A nanobody against the xylene monooxygenase electron transfer component

The target was the electron transfer component of xylene monooxygenase from Pseudomonadota, or possibly one domain of it.

Target sequence: MSECFTVTVEESGAQFSCLDGERVLIAMEHQGLKHIPIGCRGGGCGTCRVRVTGGRYRTRKMSRAQVSEIDEQTGYALACRLIPESDLTLRLAGDGPGV

Starting nanobody sequence: QVQLQESGGGLVQAGGSLRLSCAASGSISRIHVSGWYRQAPGKEREFVAGITKIGITDYADSVKGRFTISRDNAKNTVYLQMNSLKPEDTAVYYCAVSRIHVVGDLYLEESDYDYWGQGTQVTVSS

In silico complex, binder last:
């Protein structure tokens, strides 16, 4: 049975479901939601850049220009490459670290 | 693939100390959590300690204050310093690593660990 996790966007309080193994941005789009800005979906642009503030997750490969190794260790990710392993809380991070 | 090699196990008297090492090799750039589990004969494998790349740690209650997990990122090696050993600590100790990121308290279930070592025996005599 696939697990289903709740993703919370702190700025709006918006919540949406994301299946185990599903990327966060893709789950949002499949539900017709736009709480996270959508860009290239391939990990090369920073439009869907977020900072995870709570939870457990995996990522797919991401551009180091958008998410440096230090950024990755401190919770930054691209929502198009972000896969939850628990309920997640996140903030929109826009372009560049610490915005 | 990731390969893990434990070392430092052996026989020690109660009250003694051992230091376990876990050297990681292979595709290790995406390993974010490392931990130690142990399994005594006839018992289920249980969590002992875990550490993230940035140094956030967690311990089983039974080992808090006696065991310390640490890592050397340059050597890709994780250590478990075991002090004040008791016969109840006798087990095969396994190193395990995960590609999961954790923000907040370090909490992973055993199934969240992606790669496991072969184990090293620790025997504590009374």
């Amino acid at each position: 049975m696939s697990e289903c996790f709740t993703v919370t966007v702190e700025e709006s309080g918006a919540q949406f479901s994301c299946l185990d193994g599903e990327r966060v941005l893709i789950a949002m789009e499949h539900q017709g939601l736009k709480h996270i800005p959508i860009g290239c979906r391939g990990g090369g642009c920073g439009t869907c850049r977020v900072r995870v503030t709570g939870g457990r997750y995996r990522t797919r490969k991401m551009s180091r220009a958008q998410v440096s190794e230090i950024d990755e260790q401190t919770g930054y990710a691209l929502a198009c490459r972000l896969i939850p392993e628990s309920d997640l809380t996140l903030r929109l991070a826009g372009d560049g670290p610490g915005v | 693939q990731v390969q893990l090699q434990e070392s430092g196990g052996g026989l020690v008297q109660a009250g003694g100390s051992l230091r376990l090492s876990c050297a990681a090799s292979g595709s290790i750039s995406r390993i974010h959590v490392s931990g130690w589990y142990r399994q005594a004969p006839g018992k289920e494998r249980e969590f002992v300690a875990g550490i993230t790349k940035i140094g956030i740690t967690d311990y089983a209650d039974s080992v808090k204050g006696r065991f310390t997990i640490s890592r050397d990122n340059a050597k890709n090696t994780v250590y478990l310093q075991m002090n004040s050993l008791k016969p109840e600590d006798t087990a095969v100790y396994y190193c395990a690593v995960s590609r999961i990121h954790v923000v907040g308290d370090l909490y992973l279930e055993e199934s969240d660990y992606d790669y496991w070592g072969q184990g090293t025996q620790v025997t504590v005599s009374s």

Residues are numbered sequentially along each chain, without an antibody numbering scheme. The site comprised the target's strands and loops from V52 to K61, helical residues E72 to T74, and loop residues R64, G75 and E85. It offered an uncharged patch around V52 and Y57, together with basic side chains such as R56 and R58 and the acidic E72 and E85. The starting nanobody met it mainly through CDR3, with a contribution from CDR1.

All structures and binding outcomes described here were computed, and none was measured. Each mutant was made from the working design, meaning the best sequence up to that point.

The first mutant carried R30M in CDR1, where the arginine hydrogen-bonded to target T59 and to the backbone of T59 and R60, while lying near the like-charged R64. The predicted result for binding was a loss. Methionine found no steady contact, suggesting that the hydrogen bonds were worth more than any relief from charge repulsion.

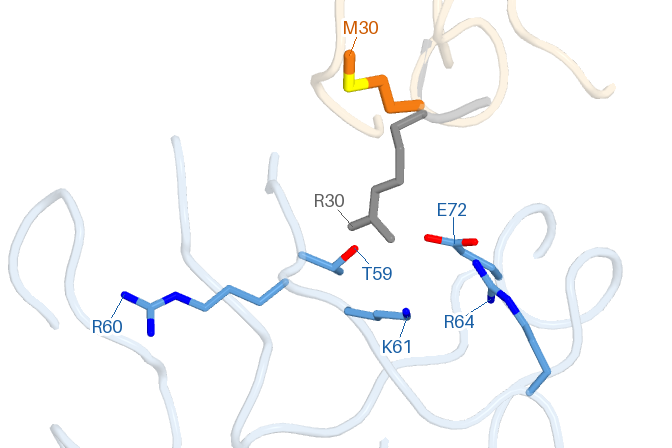
R30M beside target T59, R60, R64 and E72, with the old side chain gray, the new one orange and target residues blue. Each close-up shows one of several predicted models, with close polar atoms joined by dashes; some don't hold up in repeat predictions, and the text doesn't count them.

The next mutant combined H32R in CDR1 with R99Q in CDR3. H32 grazed target E72, and R99 sat near the positive charge of target R58. With both replacements made, recognition was predicted to continue much as before. R32 formed a salt bridge with E72 but approached target R64, while Q99 only brushed target Y57 and R58. Favorable and unfavorable effects may have cancelled, and neither replacement was kept.

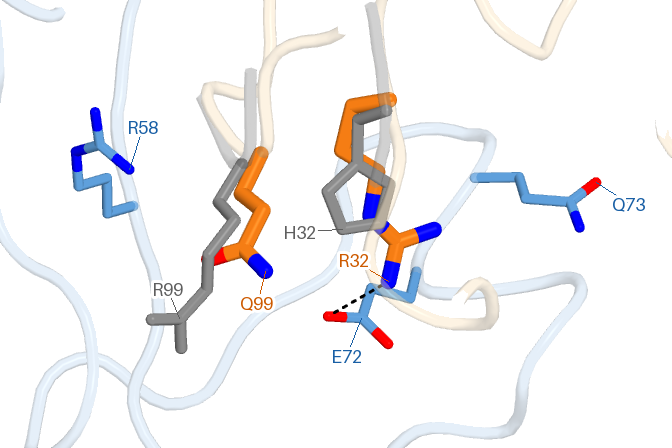
H32R and R99Q with target R58, E72 and Q73.

Y107F and D114F altered two CDR3 residues, a tyrosine lightly touching target R56 and an aspartate salt-bridged to target R58. Swapping them in gave a weaker predicted binder. The complex could not be modelled with confidence. Removal of the salt bridge was a plausible cause, although the replacements were not tested separately.

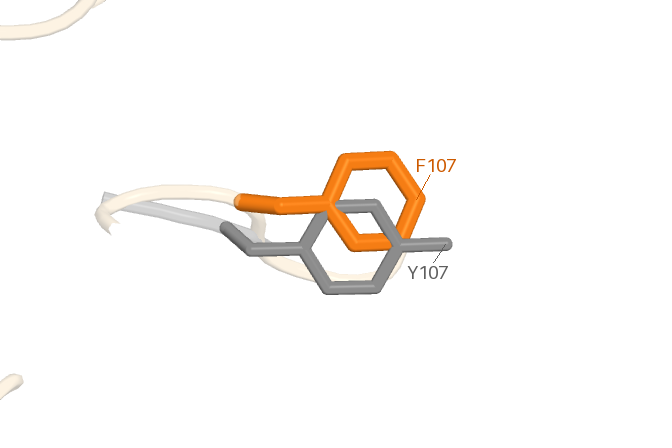
Y107F, with no target residue close enough to be drawn.

V102T and V103L changed adjacent CDR3 valines. V102 rested against target R56, while V103 lay on target V52, T53 and G54 and shared a backbone hydrogen bond with G55. The computed verdict on binding was a loss. No reliable placement emerged to show whether the polar threonine, the larger leucine or both were responsible.

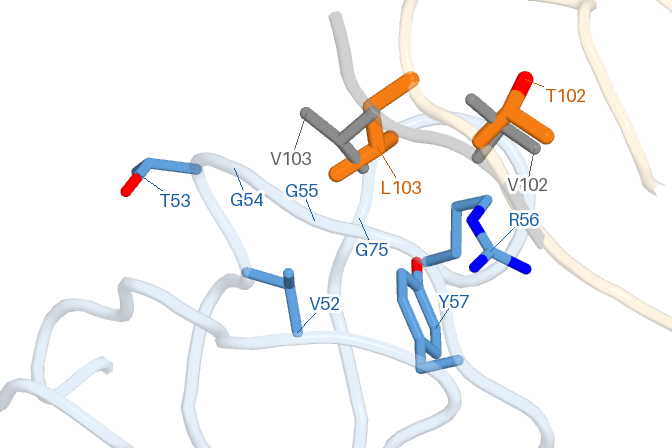
V102T and V103L with target V52 through Y57 and G75.

I100H and H101M came next in CDR3. I100 packed against target R56, R58 and E85. H101 paired with the backbone of target Y57, contacted Y57 and E72, and hydrogen-bonded to E72. With these replacements, recognition was expected to deteriorate sharply. The binding geometry was uncertain, so disturbed packing around the backbone pairing was only a possible explanation.

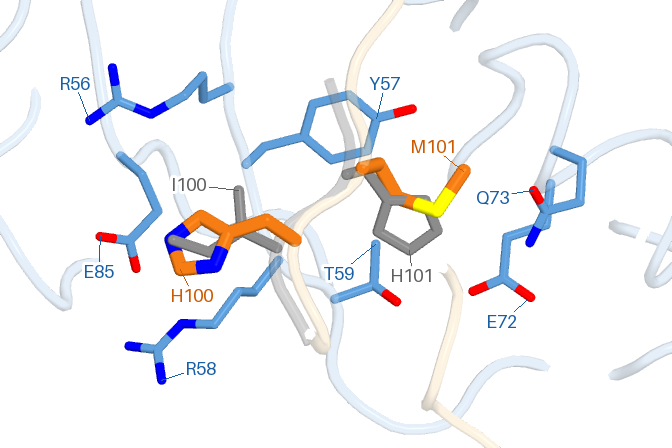
I100H and H101M with target R56, Y57, R58, E72 and E85.

I54P replaced a CDR2 isoleucine that just reached target Q73. With proline swapped in, the nanobody was predicted to bind about as well as the working design. Proline made the same marginal contact, which suggested that little depended on this side chain in that setting. It was not carried forward.

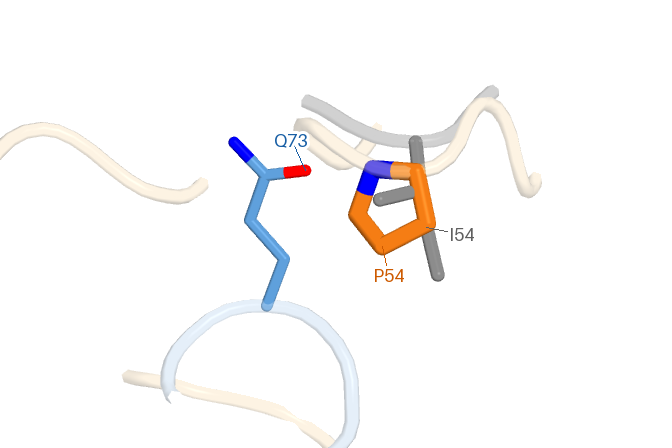
I54P beside target Q73.

R99K was paired with L108P in CDR3, where R99 lay near target R58 and L108 skimmed target R56. The prediction for this pair was a loss of binding. K99 scarcely reached R58, and P108 had no persistent contact. New interactions appeared elsewhere, from binder H32, I100 and D112 to target Q73, Y57 and R58 respectively, so the contacts did not readily explain the result. Proline may have constrained the loop unfavorably.

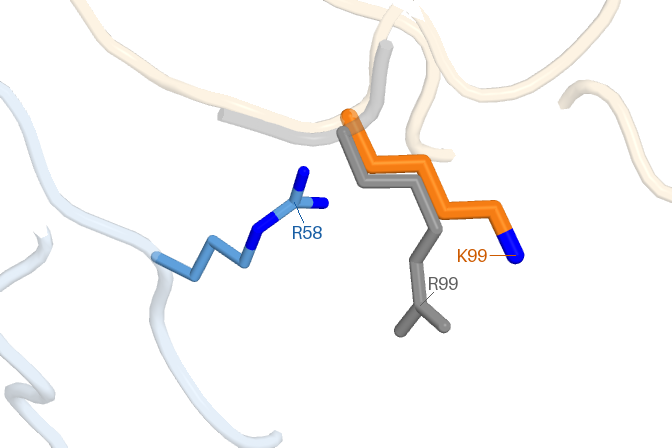
R99K beside target R58.

R30Y returned to the arginine that hydrogen-bonded to target T59 and R60. Once it was made, modelled recognition deteriorated. Tyrosine held no steady contact, and binder V102 lost its packing against target R56, although binder H32 and V103 gained contacts with target Q73 and Y57. Taken with R30M, this suggested that the position needed arginine's long reach and hydrogen-bond donors.

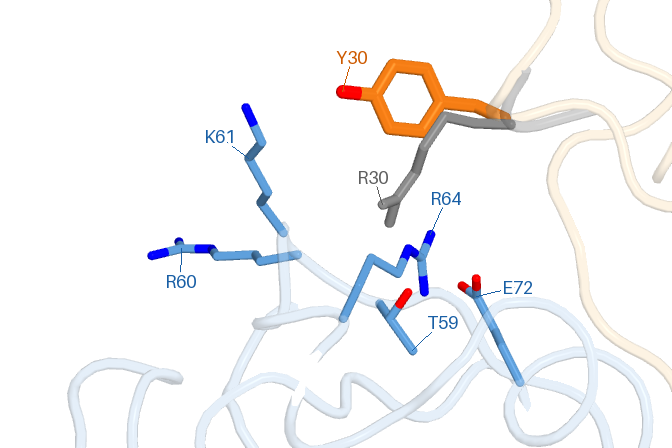
R30Y with target T59, R60, R64 and E72.

I54Q and V103H replaced the isoleucine bordering target Q73 and the valine lying on target V52, T53 and G54. The exchange left a far weaker predicted binder, with no dependable model of the complex. A rigid, polar imidazole may have been ill suited to the valine's uncharged patch, though a contribution from the glutamine could not be excluded.

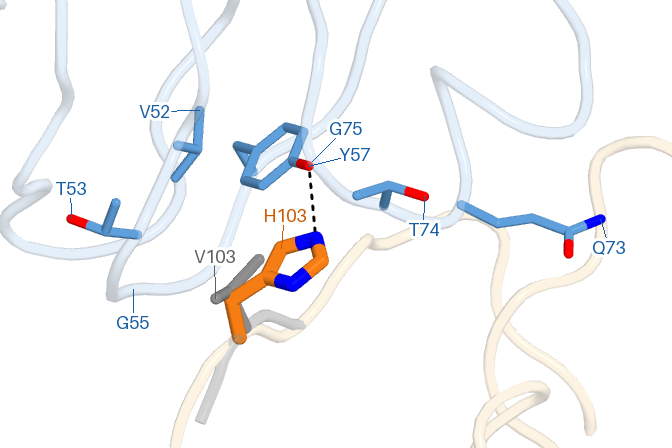
V103H with target V52, T53, G55, Y57 and Q73 through G75.

I54N was combined with H101S. The isoleucine made only glancing contact with target Q73, whereas the histidine engaged target Y57 and E72. The binding prediction was essentially no change. N54 remained peripheral, and S101 kept the backbone pairing and packing with Y57 but lost E72, which instead gained a hydrogen bond from binder H32. The imidazole at 101 therefore seemed dispensable here, perhaps through that compensation. The working design stayed as it was.

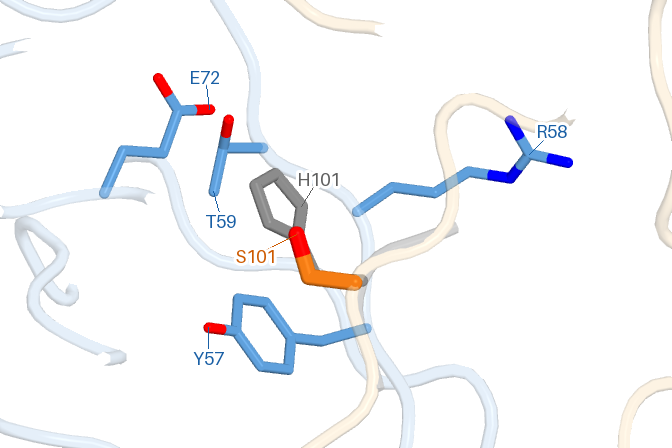
H101S with target Y57, R58, T59 and E72.

V103L was then tried with Y107E, replacing the valine on target V52 to G55 and the tyrosine at the edge of target R56. With both in place, recognition was predicted to worsen. L103 touched target V52, T53 and G75 but lost G54 and the backbone hydrogen bond to G55. E107 made no lasting contact, while binder H32 gained a hydrogen bond to target Q73. Leucine's branched end may have displaced the backbone, but its effect was not isolated.

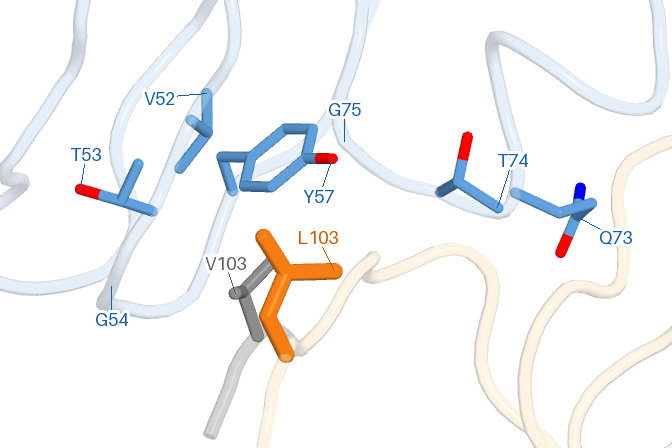
V103L with target V52, T53, G54, Y57 and G75.

I100R alone replaced the isoleucine packed against target R56, R58 and E85. Introducing it produced a much weaker binder in the prediction, and the nanobody could not be placed reliably. Although E85 offered a possible charge partner, a longer, positive side chain was probably crowded and repelled by the two target arginines.

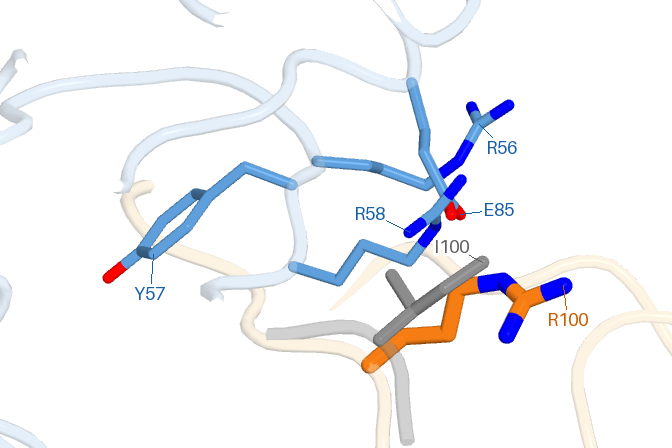
I100R with target R56, Y57, R58 and E85.

H32Y and V103M changed the histidine that grazed target E72 and the valine on target V52, T53 and G54. The computed verdict on binding was a gain, and this mutant became the working design. Y32 hydrogen-bonded to E72. M103 preserved the valine's contacts, including the backbone bond to G55, and extended to target Y57, T74 and G75. A flexible, unbranched chain plausibly fitted this patch better than leucine or histidine, although the gain belonged to the pair.

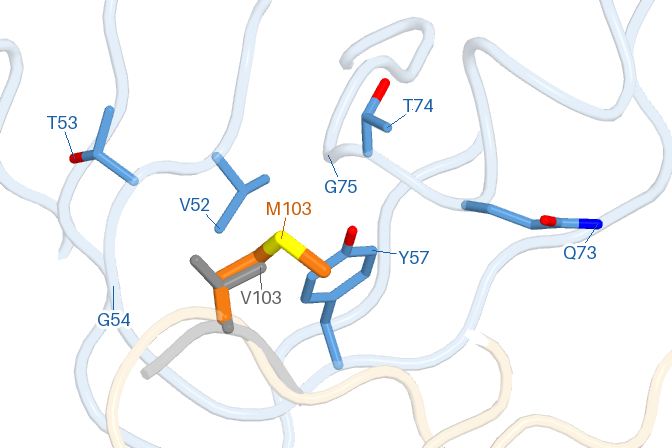
V103M with target V52, T53, G54, Y57, T74 and G75.

I56R replaced a CDR2 isoleucine that had no steady contact with the target. With this replacement, predicted recognition improved, and it was carried forward. The new arginine had no steady contact either, but binder E109 gained a salt bridge with the target's own R56. The benefit may have been indirect, and the contacts did not show how it arose.

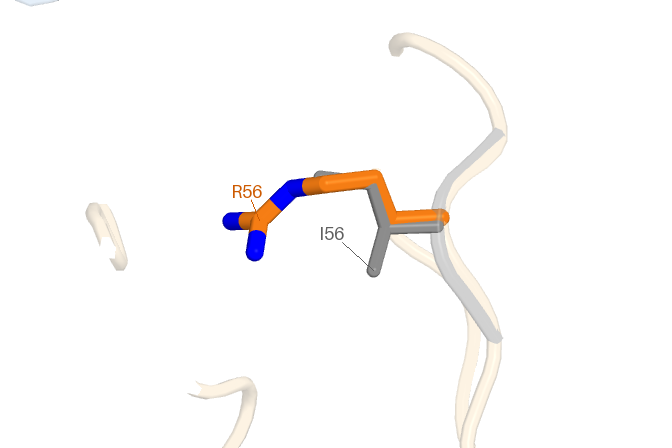
Binder I56R, with no target residue near enough to be drawn.

I54N was next paired with D112E in CDR3. In the working design, I54 now packed against target Q73, and D112 formed a salt bridge with target R56 near the like-charged E85. Swapping in the pair gave a stronger predicted binder, and both were kept. N54 retained the packing and added a hydrogen bond to the Q73 backbone. E112, still near E85, kept the salt bridge and also lay against target R56. These additions apparently outweighed a lost hydrogen bond between binder H101 and target E72, though neither replacement could be credited alone.

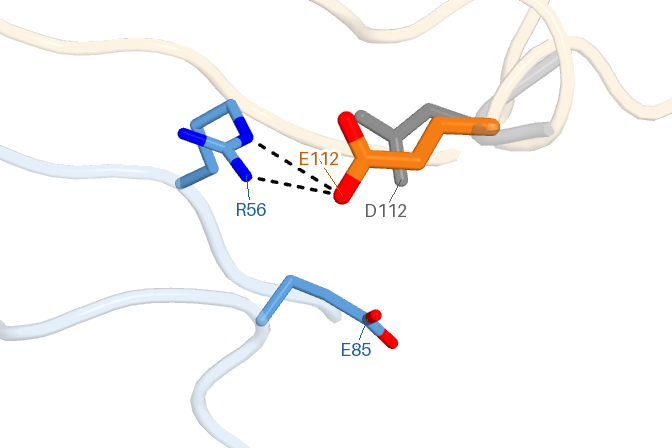
D112E with target R56 and E85.

V102A and L108Y changed two CDR3 residues that by then both rested against target R56. The predicted result was a large loss of binding, and no trustworthy arrangement of the complex was found. Shrinking one side chain while enlarging the other may have spoiled the fit around that arginine.

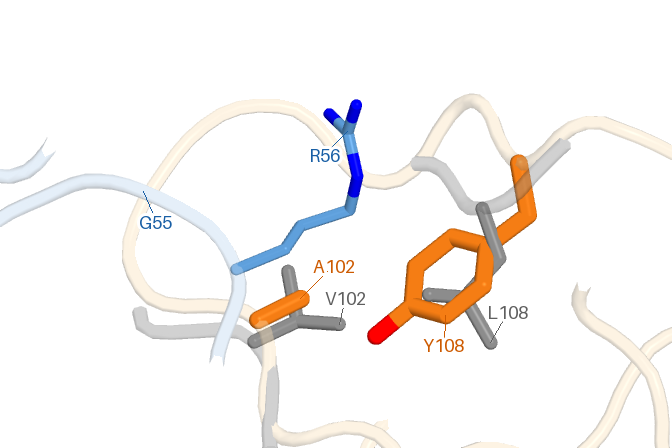
V102A and L108Y with target G55 and R56.

The best design overall carried H32Y, I54N, I56R, V103M and D112E. It was predicted to bind far better than the starting nanobody, and its interface was modelled with confidence.

Final sequence: QVQLQESGGGLVQAGGSLRLSCAASGSISRIYVSGWYRQAPGKEREFVAGITKNGRTDYADSVKGRFTISRDNAKNTVYLQMNSLKPEDTAVYYCAVSRIHVMGDLYLEESEYDYWGQGTQVTVSS

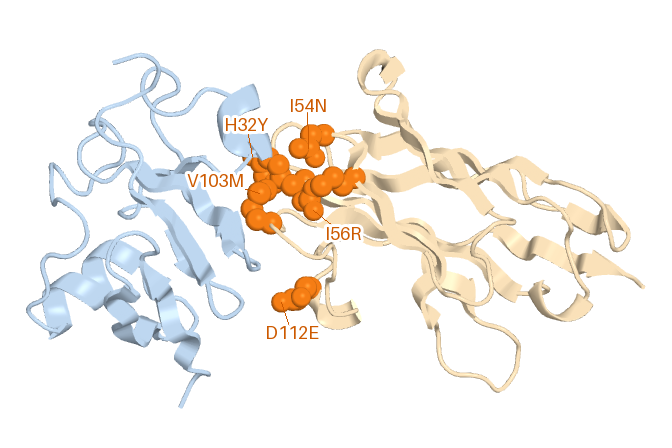
The final complex, with the target pale blue, the binder pale orange and side chains that differ from the start as orange spheres.

The predictions favored a binder whose CDR3 paired its backbone with target Y57 and G55, through positions 101 and 103. Histidine or serine could support the pairing at 101, while methionine at 103 covered the uncharged patch most fully. Around target R56 and R58, the favored arrangement combined aliphatic packing from I100, V102 and L108 with salt bridges from E112 and D114, matching both the hydrocarbon stems and the charged tips of the arginines.

Outside CDR3, the predictions favored polar side chains. Binder R30 hydrogen-bonded to target T59 and, in the final complex, formed a salt bridge with E72. Binder Y32 also engaged E72, K53 and N54 met target Q73, and arginine at binder position 56 helped without a steady contact. The clearest things to avoid were arginine at 100 and methionine or tyrosine at 30. On the less direct evidence of paired replacements, the predictions also disfavored leucine or histidine at 103, removal of the acid at 114, and disturbance of the aliphatic residues around target R56.